Reshaping a minibinder against a Porphyromonas pyrophosphokinase

The surface covered by the binder was formed mainly by two helices and their neighbouring loops, and it mixed charged side chains with hydrophobic ones. It belonged to 2-amino-4-hydroxy-6-hydroxymethyldihydropteridine pyrophosphokinase, an enzyme of folate synthesis, from an unclassified Porphyromonas. All structures and binding outcomes described here were computed rather than measured.

Target sequence: MTLRANGIHWMVLTIGSNTDAPRHVAYVERALGEHFSVCKATQPVQTAPIDFPYASADFTNIVLVAKTTLSQNEVYTILKQLETDCGRTPQSRQIHPELVPMDLDLIVWDGEVCKPRDLTRPYVQSGLAALGVEITDEH

Starting sequence of the 85-residue binder: MKGLSELDERERKLFEELRKAMRKRYDELVKEYSDADDPEVIRSVFLRAFIEVHPEFVKKGLNKLSHGDLYRLVWEAFLEYRRRR

Here is the predicted structure of the unmutated complex.
């Protein structure tokens, strides 16, 4: 199947890091802008860990809206590769689960909520509001 | 961020081969799009070509650069060629 120009997809992504965050966030912001068309992004915010079962440093979080003609699976592949670039691997998750150098998530794809729990998080809601983005969750 | 100066002679040859392979694959893929001059189409087609093409070069030894740095360098080189035609 071949994509055409009218197959432009809108998505909401989130960035999270609690380890060497200034370096990893800067790397990923640049990489995301090179891979996708980033339309809007929040300023970085510091948040206490949410639903995180380990004692850890606070997270730096960003919410962003982007466009692509890639498939959803191709986007997941890219996000995983960028996480790996920052040192998040299956091994690091086993050895140092409290250290999250980079966590990239696809929250919304073409208006459909991919991660309902993540969407309810205060920083995501505040970020979407700051960006002027309204997401209707069907429940 | 890492640049081309981090590559030895063999790796630089692989990088040049990757650039050529990318141009060829891009030219094949972009023919399937009606809006070839749309910046969003250009970006997405190039990225799709990169996903297909670059893994073989990493296996051959072009692996000192992160995925993101390699993509950036190949993308920047592609944009330069487009400006010069």
């Amino acid at each position: 199947m071949t994509l055409r120009a009218n197959g432009i997809h809108w998505m909401v992504l989130t960035i999270g890091s609690n380890t060497d965050a200034p370096r990893h966030v800067a790397y990923v912001e640049r990489a995301l802008g090179e891979h996708f068309s980033v339309c809007k992004a929040t300023q970085p915010v510091q948040t206490a860990p949410i639903d995180f079962p380990y004692a850890s440093a606070d997270f730096t979080n960003i919410v962003l809206v982007a466009k692509t003609t890639l498939s959803q699976n191709e986007v997941y592949t890219i996000l995983k590769q960028l996480e790996t670039d920052c040192g998040r691997t299956p091994q690091s998750r086993q050895i140092h689960p409290e250290l999250v150098p980079m966590d990239l998530d696809l929250i919304v794809w073409d208006g459909e909520v991919c991660k309902p729990r993540d969407l309810t998080r205060p920083y995501v809601q505040s970020g979407l509001a700051a960006l002027g983005v309204e997401i209707t969750d069907e429940h | 961020m890492k640049g081309l100066s981090e590559l030895d002679e063999r790796e630089r040859k692989l990088f040049e081969e990757l650039r050529k392979a990318m141009r060829k694959r891009y030219d094949e893929l972009v023919k399937e799009y009606s809006d070839a001059d749309d910046p969003e189409v250009i970006r997405s087609v190039f990225l799709r070509a990169f996903i297909e093409v670059h893994p073989e070069f990493v296996k051959k030894g072009l692996n000192k650069l992160s995925h993101g740095d390699l993509y950036r360098l190949v993308w920047e080189a592609f944009l330069e060629y487009r400006r010069r035609r």

A script chose the substitutions, and each candidate was compared with the baseline, the best design up to that point. The starting design could not be placed on the target with confidence, so none of its residues had contacts that could be trusted.

The first candidate, E40K, reversed the charge of Glu40 in the binder's second helix. Where this substitution was made, predicted affinity slipped. The binder still had no reliable position, so no contact could account for the loss.

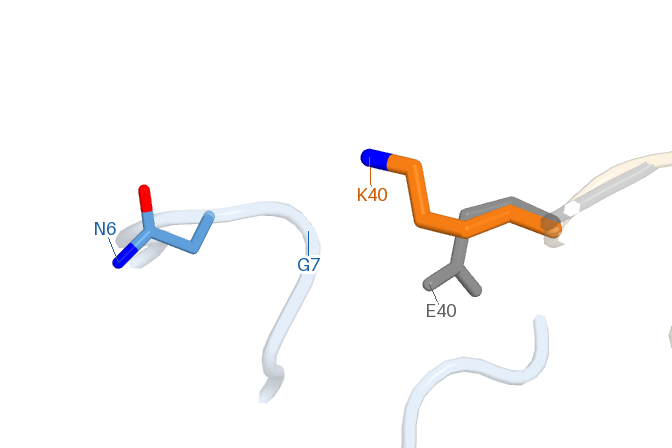
E40K near target Asn6 and Gly7, with the old binder laid onto the new pose, the old side chain in gray, the new one in orange and target residues in blue. Dashes in these pictures mark polar contacts in a single prediction; the text goes by what most predictions agree on, which may be fewer bonds.

I51A cut Ile51, farther along the same helix, down to a methyl group. The computed verdict was a probable impairment. Alanine offers much less hydrophobic surface, which may have mattered, although the complex remained too uncertain to tell.

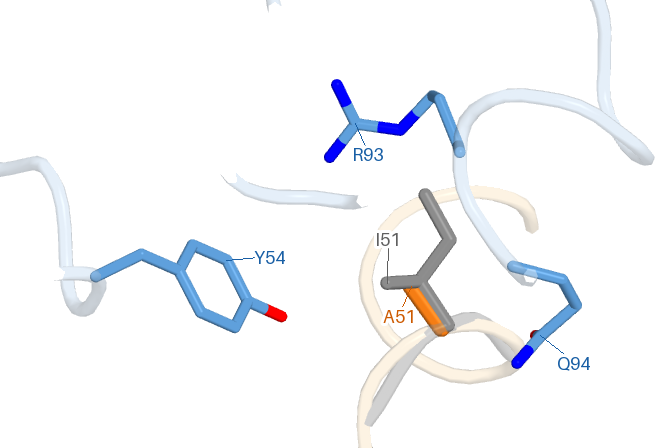
I51A near target Tyr54, Arg93 and Gln94, with the old binder laid onto the new pose.

E32Q replaced Glu32, in the binder's first helix, with its neutral amide. After this change, the binder was expected to bind about as before. Gln32 lay against target Leu3, but that contact brought no clear advantage, and the baseline was kept.

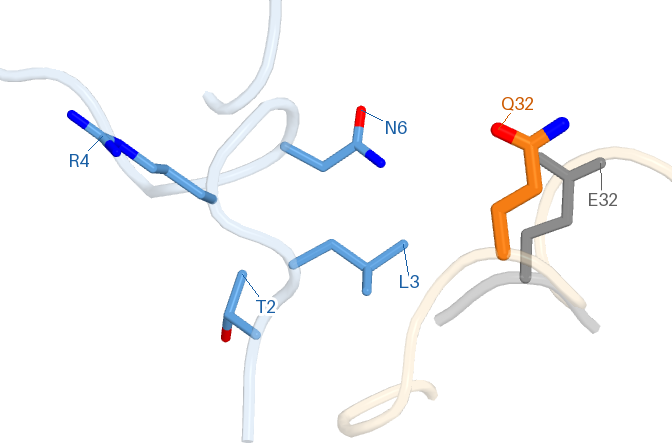
E32Q with target Thr2, Leu3, Arg4 and Asn6.

R43N exchanged the long, positive Arg43 of the second helix for a short, neutral residue. When introduced into the binder, it impaired predicted binding. Asn43 had no dependable partner, and the lost reach or charge was only a possible cause.

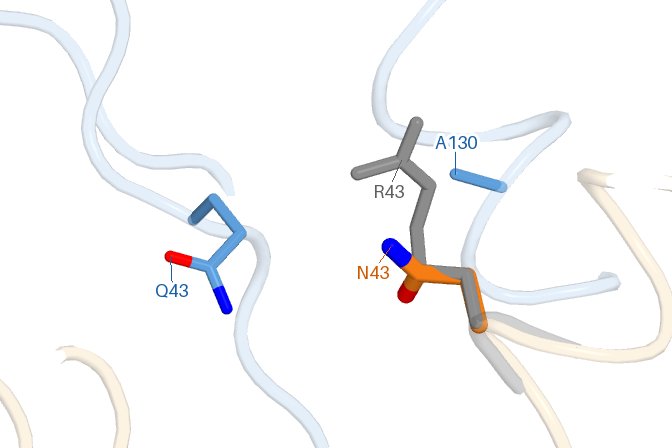
R43N near target Gln43 and Ala130, with the old binder laid onto the new pose.

I51V returned to binder Ile51, keeping its branched shape while removing one carbon. It seemed to diminish modelled affinity. No firm pose emerged, but the results for valine and alanine together suggested that this position tolerated shortening poorly.

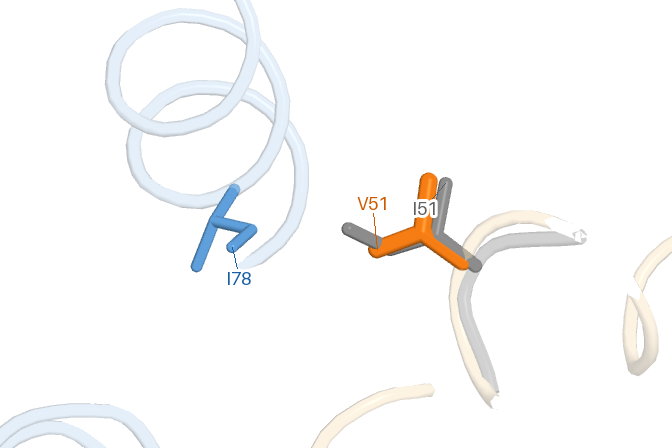
I51V with target Ile78.

E76M put a flexible, nonpolar side chain in place of Glu76 in the binder's third helix. Predicted affinity fell. With the binder's placement still unresolved, the contacts offered no explanation.

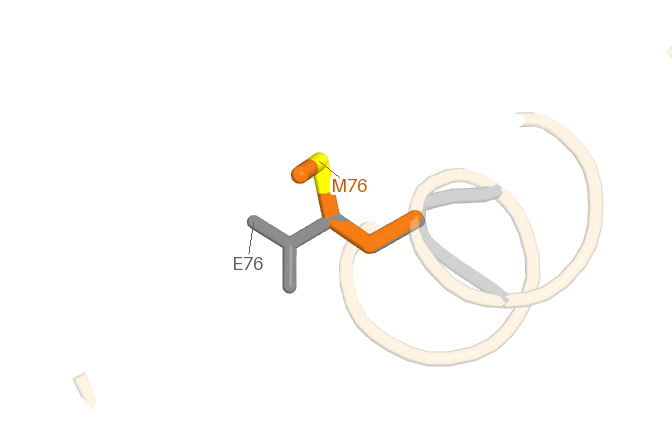
E76M, with the old binder laid onto the new pose and no target residue close enough to be drawn.

Y71I traded the aromatic Tyr71, also in the third helix, for a branched hydrocarbon. The calculation pointed to a probable impairment. Ile71 made no reliable contact. Branching next to the backbone is somewhat unfavorable in helices and might have contributed.

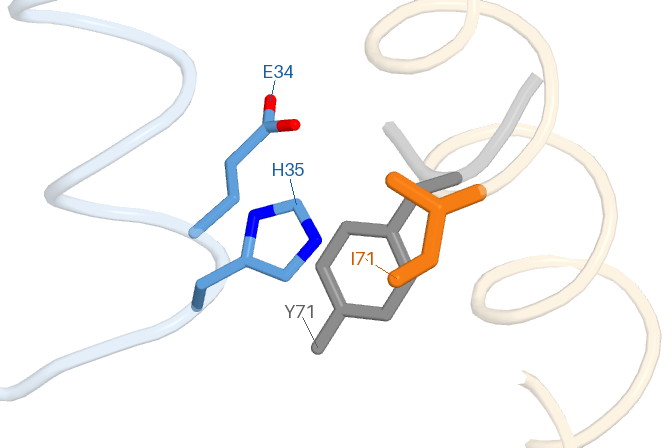
Y71I with target Glu34 and His35.

H67L replaced His67, at the start of the third helix, with leucine. Afterwards the binder was predicted to bind more loosely. Its position remained undefined, suggesting that hydrophobicity alone at this residue was not enough to locate it on the target.

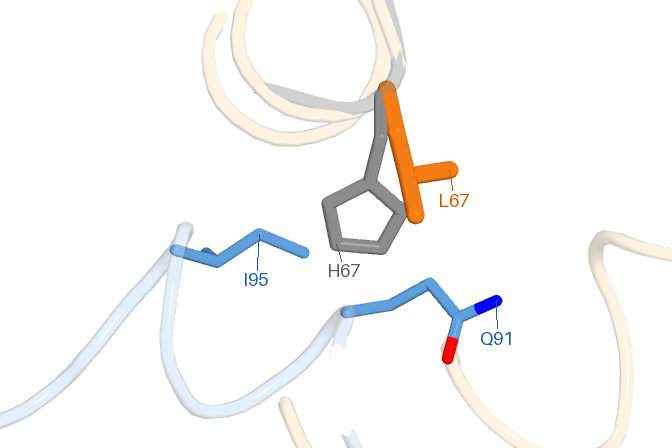
H67L near target Gln91 and Ile95, with the old binder laid onto the new pose.

V41T swapped a methyl group of Val41, in the second helix, for a hydroxyl. This substitution impaired computed binding. The side chain kept its shape and became more polar, but no trustworthy interface was available to show why that mattered.

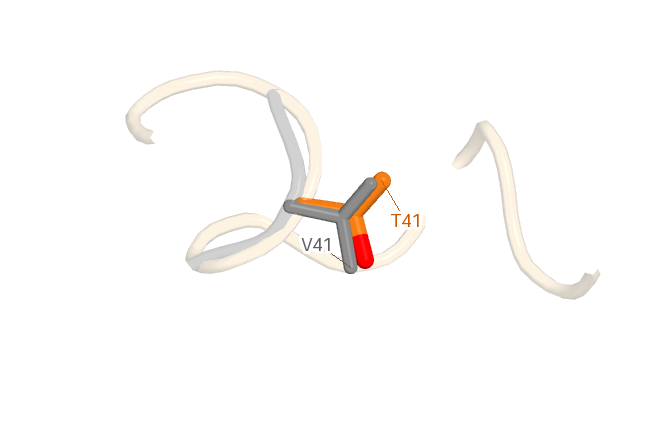
V41T, with the old binder laid onto the new pose and no target residue close enough to be drawn.

S44Q lengthened the small, polar Ser44 one turn farther along that helix. It appeared to diminish predicted affinity. Gln44 found no definite partner, so crowding by the larger side chain was no more than a conjecture.

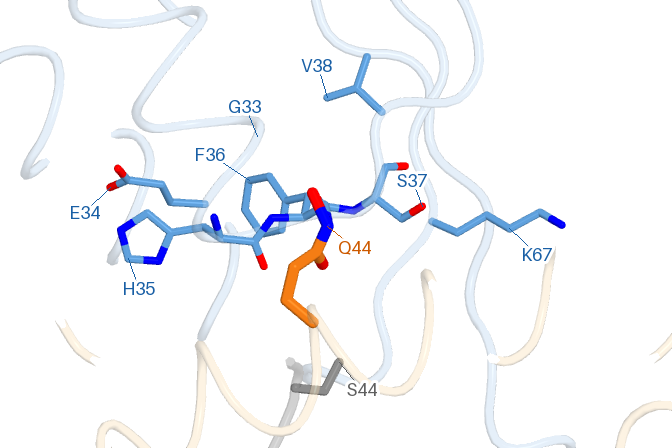
S44Q with target residues Gly33 to Val38 and Lys67.

R48Y replaced the positive Arg48 of the second helix with a neutral aromatic residue. With this substitution, modelled affinity slipped. The binder again failed to settle, and the effects of removing the charge and adding the ring could not be separated.

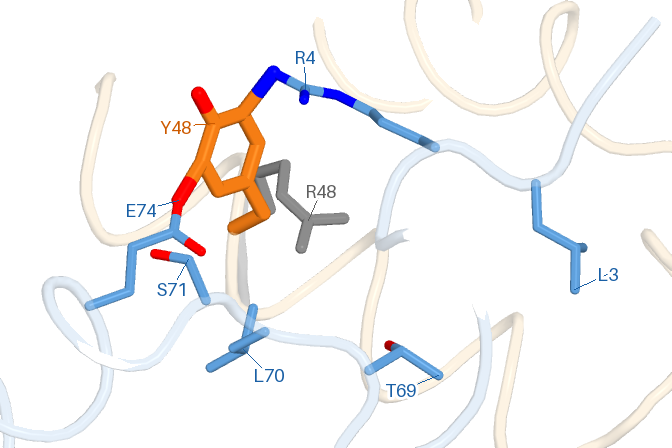
R48Y with target Leu3, Arg4, Thr69, Leu70, Ser71 and Glu74.

Y71V placed a smaller branched residue at binder Tyr71. The prediction was a probable impairment, again without a credible pose. Valine, like isoleucine, lacked both the reach and the polar tip of tyrosine. The starting design remained the baseline.

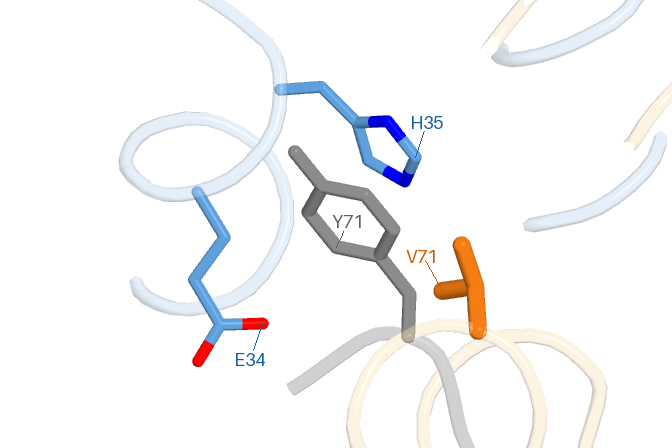
Y71V with target Glu34 and His35.

H67Y exchanged binder His67, which had no established partner, for a longer aromatic residue bearing a hydroxyl. After this substitution, the binder was predicted to bind far more tightly, and the candidate became the baseline.

The complex now had a well-defined arrangement. Tyr67 hydrogen-bonded to target His35 and nestled against His35, Gln81 and Leu82, while its backbone formed a hydrogen bond to target Asp85. Tyrosine probably succeeded by combining a broad ring with a polar group held far from the backbone. Histidine had less reach, and leucine had neither the ring nor the polar group.

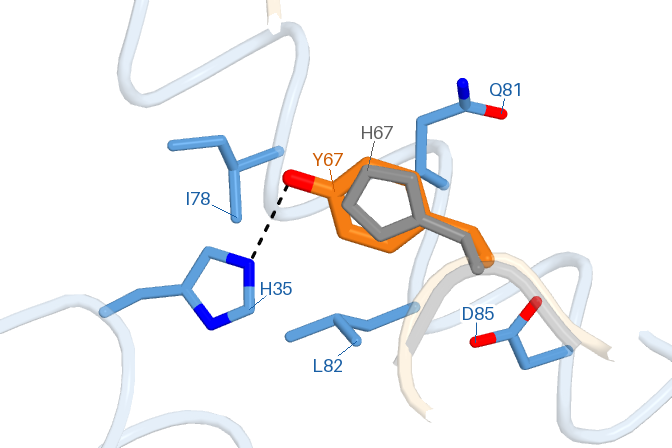
H67Y with target His35, Ile78, Gln81, Leu82 and Asp85.

E32K reversed the charge of binder Glu32. In the new baseline, this residue formed a salt bridge with target Arg4, and their backbones shared a hydrogen bond. The substitution had essentially no effect on predicted binding and was not carried forward.

Lys32 made no lasting contact. Binder Tyr33 also left target Arg4, and binder Val41 left target Asn6. In possible compensation, binder Arg48 no longer sat close to the like charge of Arg4, and binder Met1 came to rest on target Arg30. Together with E32Q, this suggested that the acid at position 32 was dispensable.

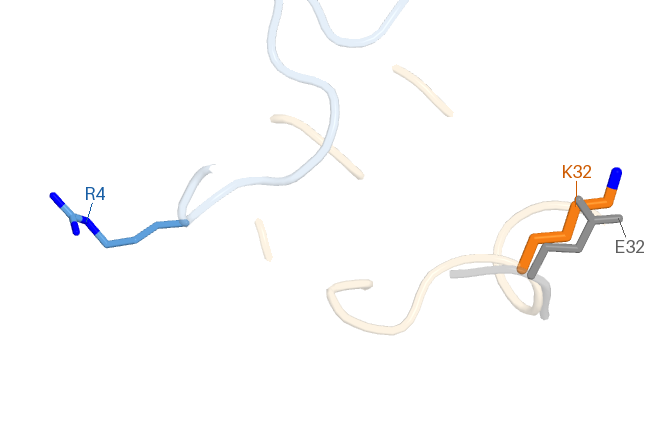
E32K with target Arg4.

Y71K introduced lysine at binder Tyr71, whose ring lay against target Glu34 and His35. It seemed to enhance computed affinity, and this candidate, carrying both H67Y and Y71K, became the baseline.

Lys71 retained contact with His35 and formed a salt bridge with Glu34. Its hydrocarbon stem could evidently stand in for the ring while its amine reached the acid, a pairing unavailable to isoleucine or valine, though those had been tested before H67Y. The predicted gain came despite three losses: binder Val41 parted from target Asn6, binder Leu47 parted from target Ile78, and binder Arg48 gave up its hydrogen bond to the backbone of target Thr69.

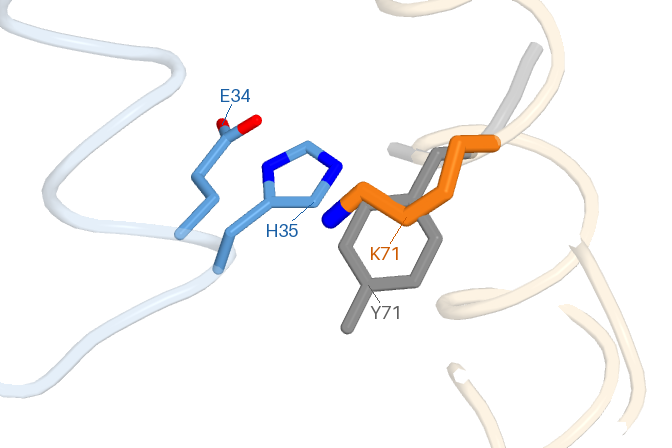
Y71K with target Glu34 and His35.

Y67T put threonine in place of binder Tyr67, which was hydrogen-bonded to target His35 and Asp85 and also touched Gln81 and Leu82. Predicted affinity dropped sharply, and the baseline was retained. The binder could no longer be placed reliably. Threonine kept a hydroxyl, but was presumably too short to bring it to His35 or to fill the space left by the ring.

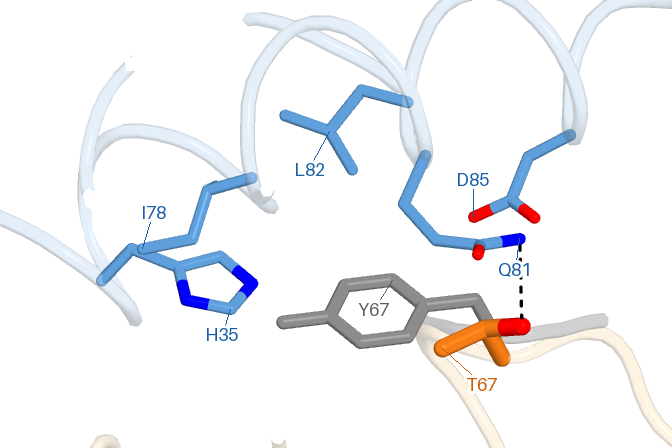
Y67T with target His35, Ile78, Gln81, Leu82 and Asp85.

R43M substituted methionine for binder Arg43, which donated a hydrogen bond to the backbone of target Gly33. The computed result was a severe impairment, so the baseline stood. Here too the defined pose disappeared. Methionine is long but cannot donate that bond, whereas the asparagine tried earlier is a donor but short. The position therefore appeared to need both properties, and perhaps the positive charge as well.

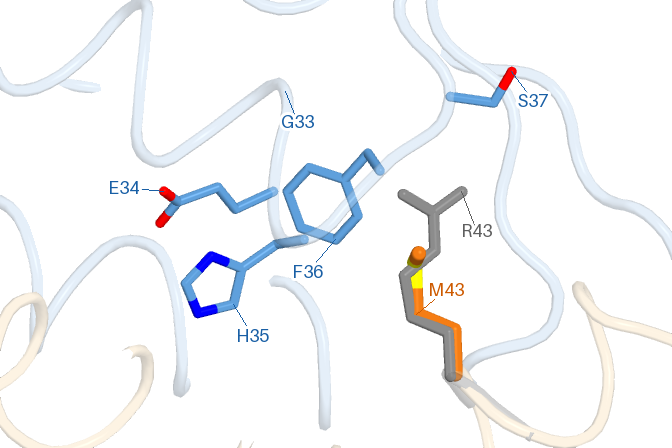
R43M with target residues Gly33 to Ser37, the variant being laid onto the earlier design's pose.

The best design overall carried just H67Y and Y71K. Its interface was modelled with confidence, and its predicted binding was far better than that of the starting design.

Final sequence: MKGLSELDERERKLFEELRKAMRKRYDELVKEYSDADDPEVIRSVFLRAFIEVHPEFVKKGLNKLSYGDLKRLVWEAFLEYRRRR

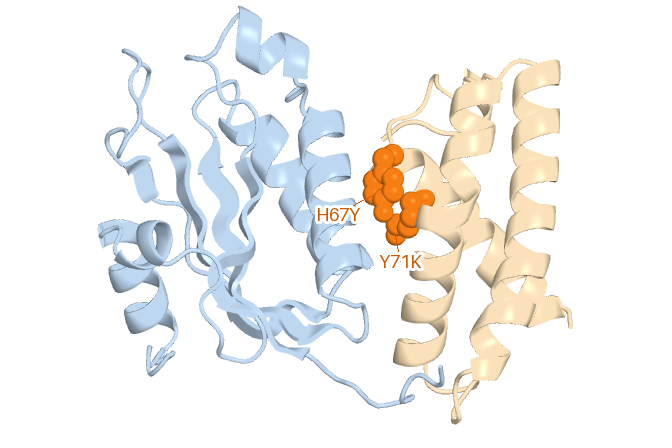
The whole final complex, with the target in pale blue, the binder in pale orange and the side chains that differ from the start as orange spheres.

Above all, the predictions favored tyrosine at binder position 67, where a large ring with a hydrogen-bonding tip could engage target His35, Gln81 and Leu82. They also favored a long, positive side chain at 71 to pair with target Glu34, and arginine at 43 to reach the backbone of target Gly33.

Along the binder's second helix, the model further supported a small polar residue at 44 to hydrogen-bond with target Thr69, arginine at 48 to touch Leu70 and form a salt bridge with Glu74, and isoleucine at 51 against Glu74. The evidence here was weaker, because these positions had been varied only before a reliable pose existed. Among untested binder residues, Leu47 rested on target His35 and Leu70, while Ser66 and the Gly68 backbone engaged target Tyr27 and Asp85. Binder Met1 and Arg72 touched target Arg30, the latter bringing like charges together.

The changes to avoid, according to the predictions, were a smaller side chain at 67 or 51, loss of arginine at 43 or 48, glutamine at 44 and a branched hydrocarbon at 71. Lysine at 40, threonine at 41 and methionine at 76 were also disfavored, for unclear reasons, whereas position 32 accepted acidic, neutral and basic side chains about equally.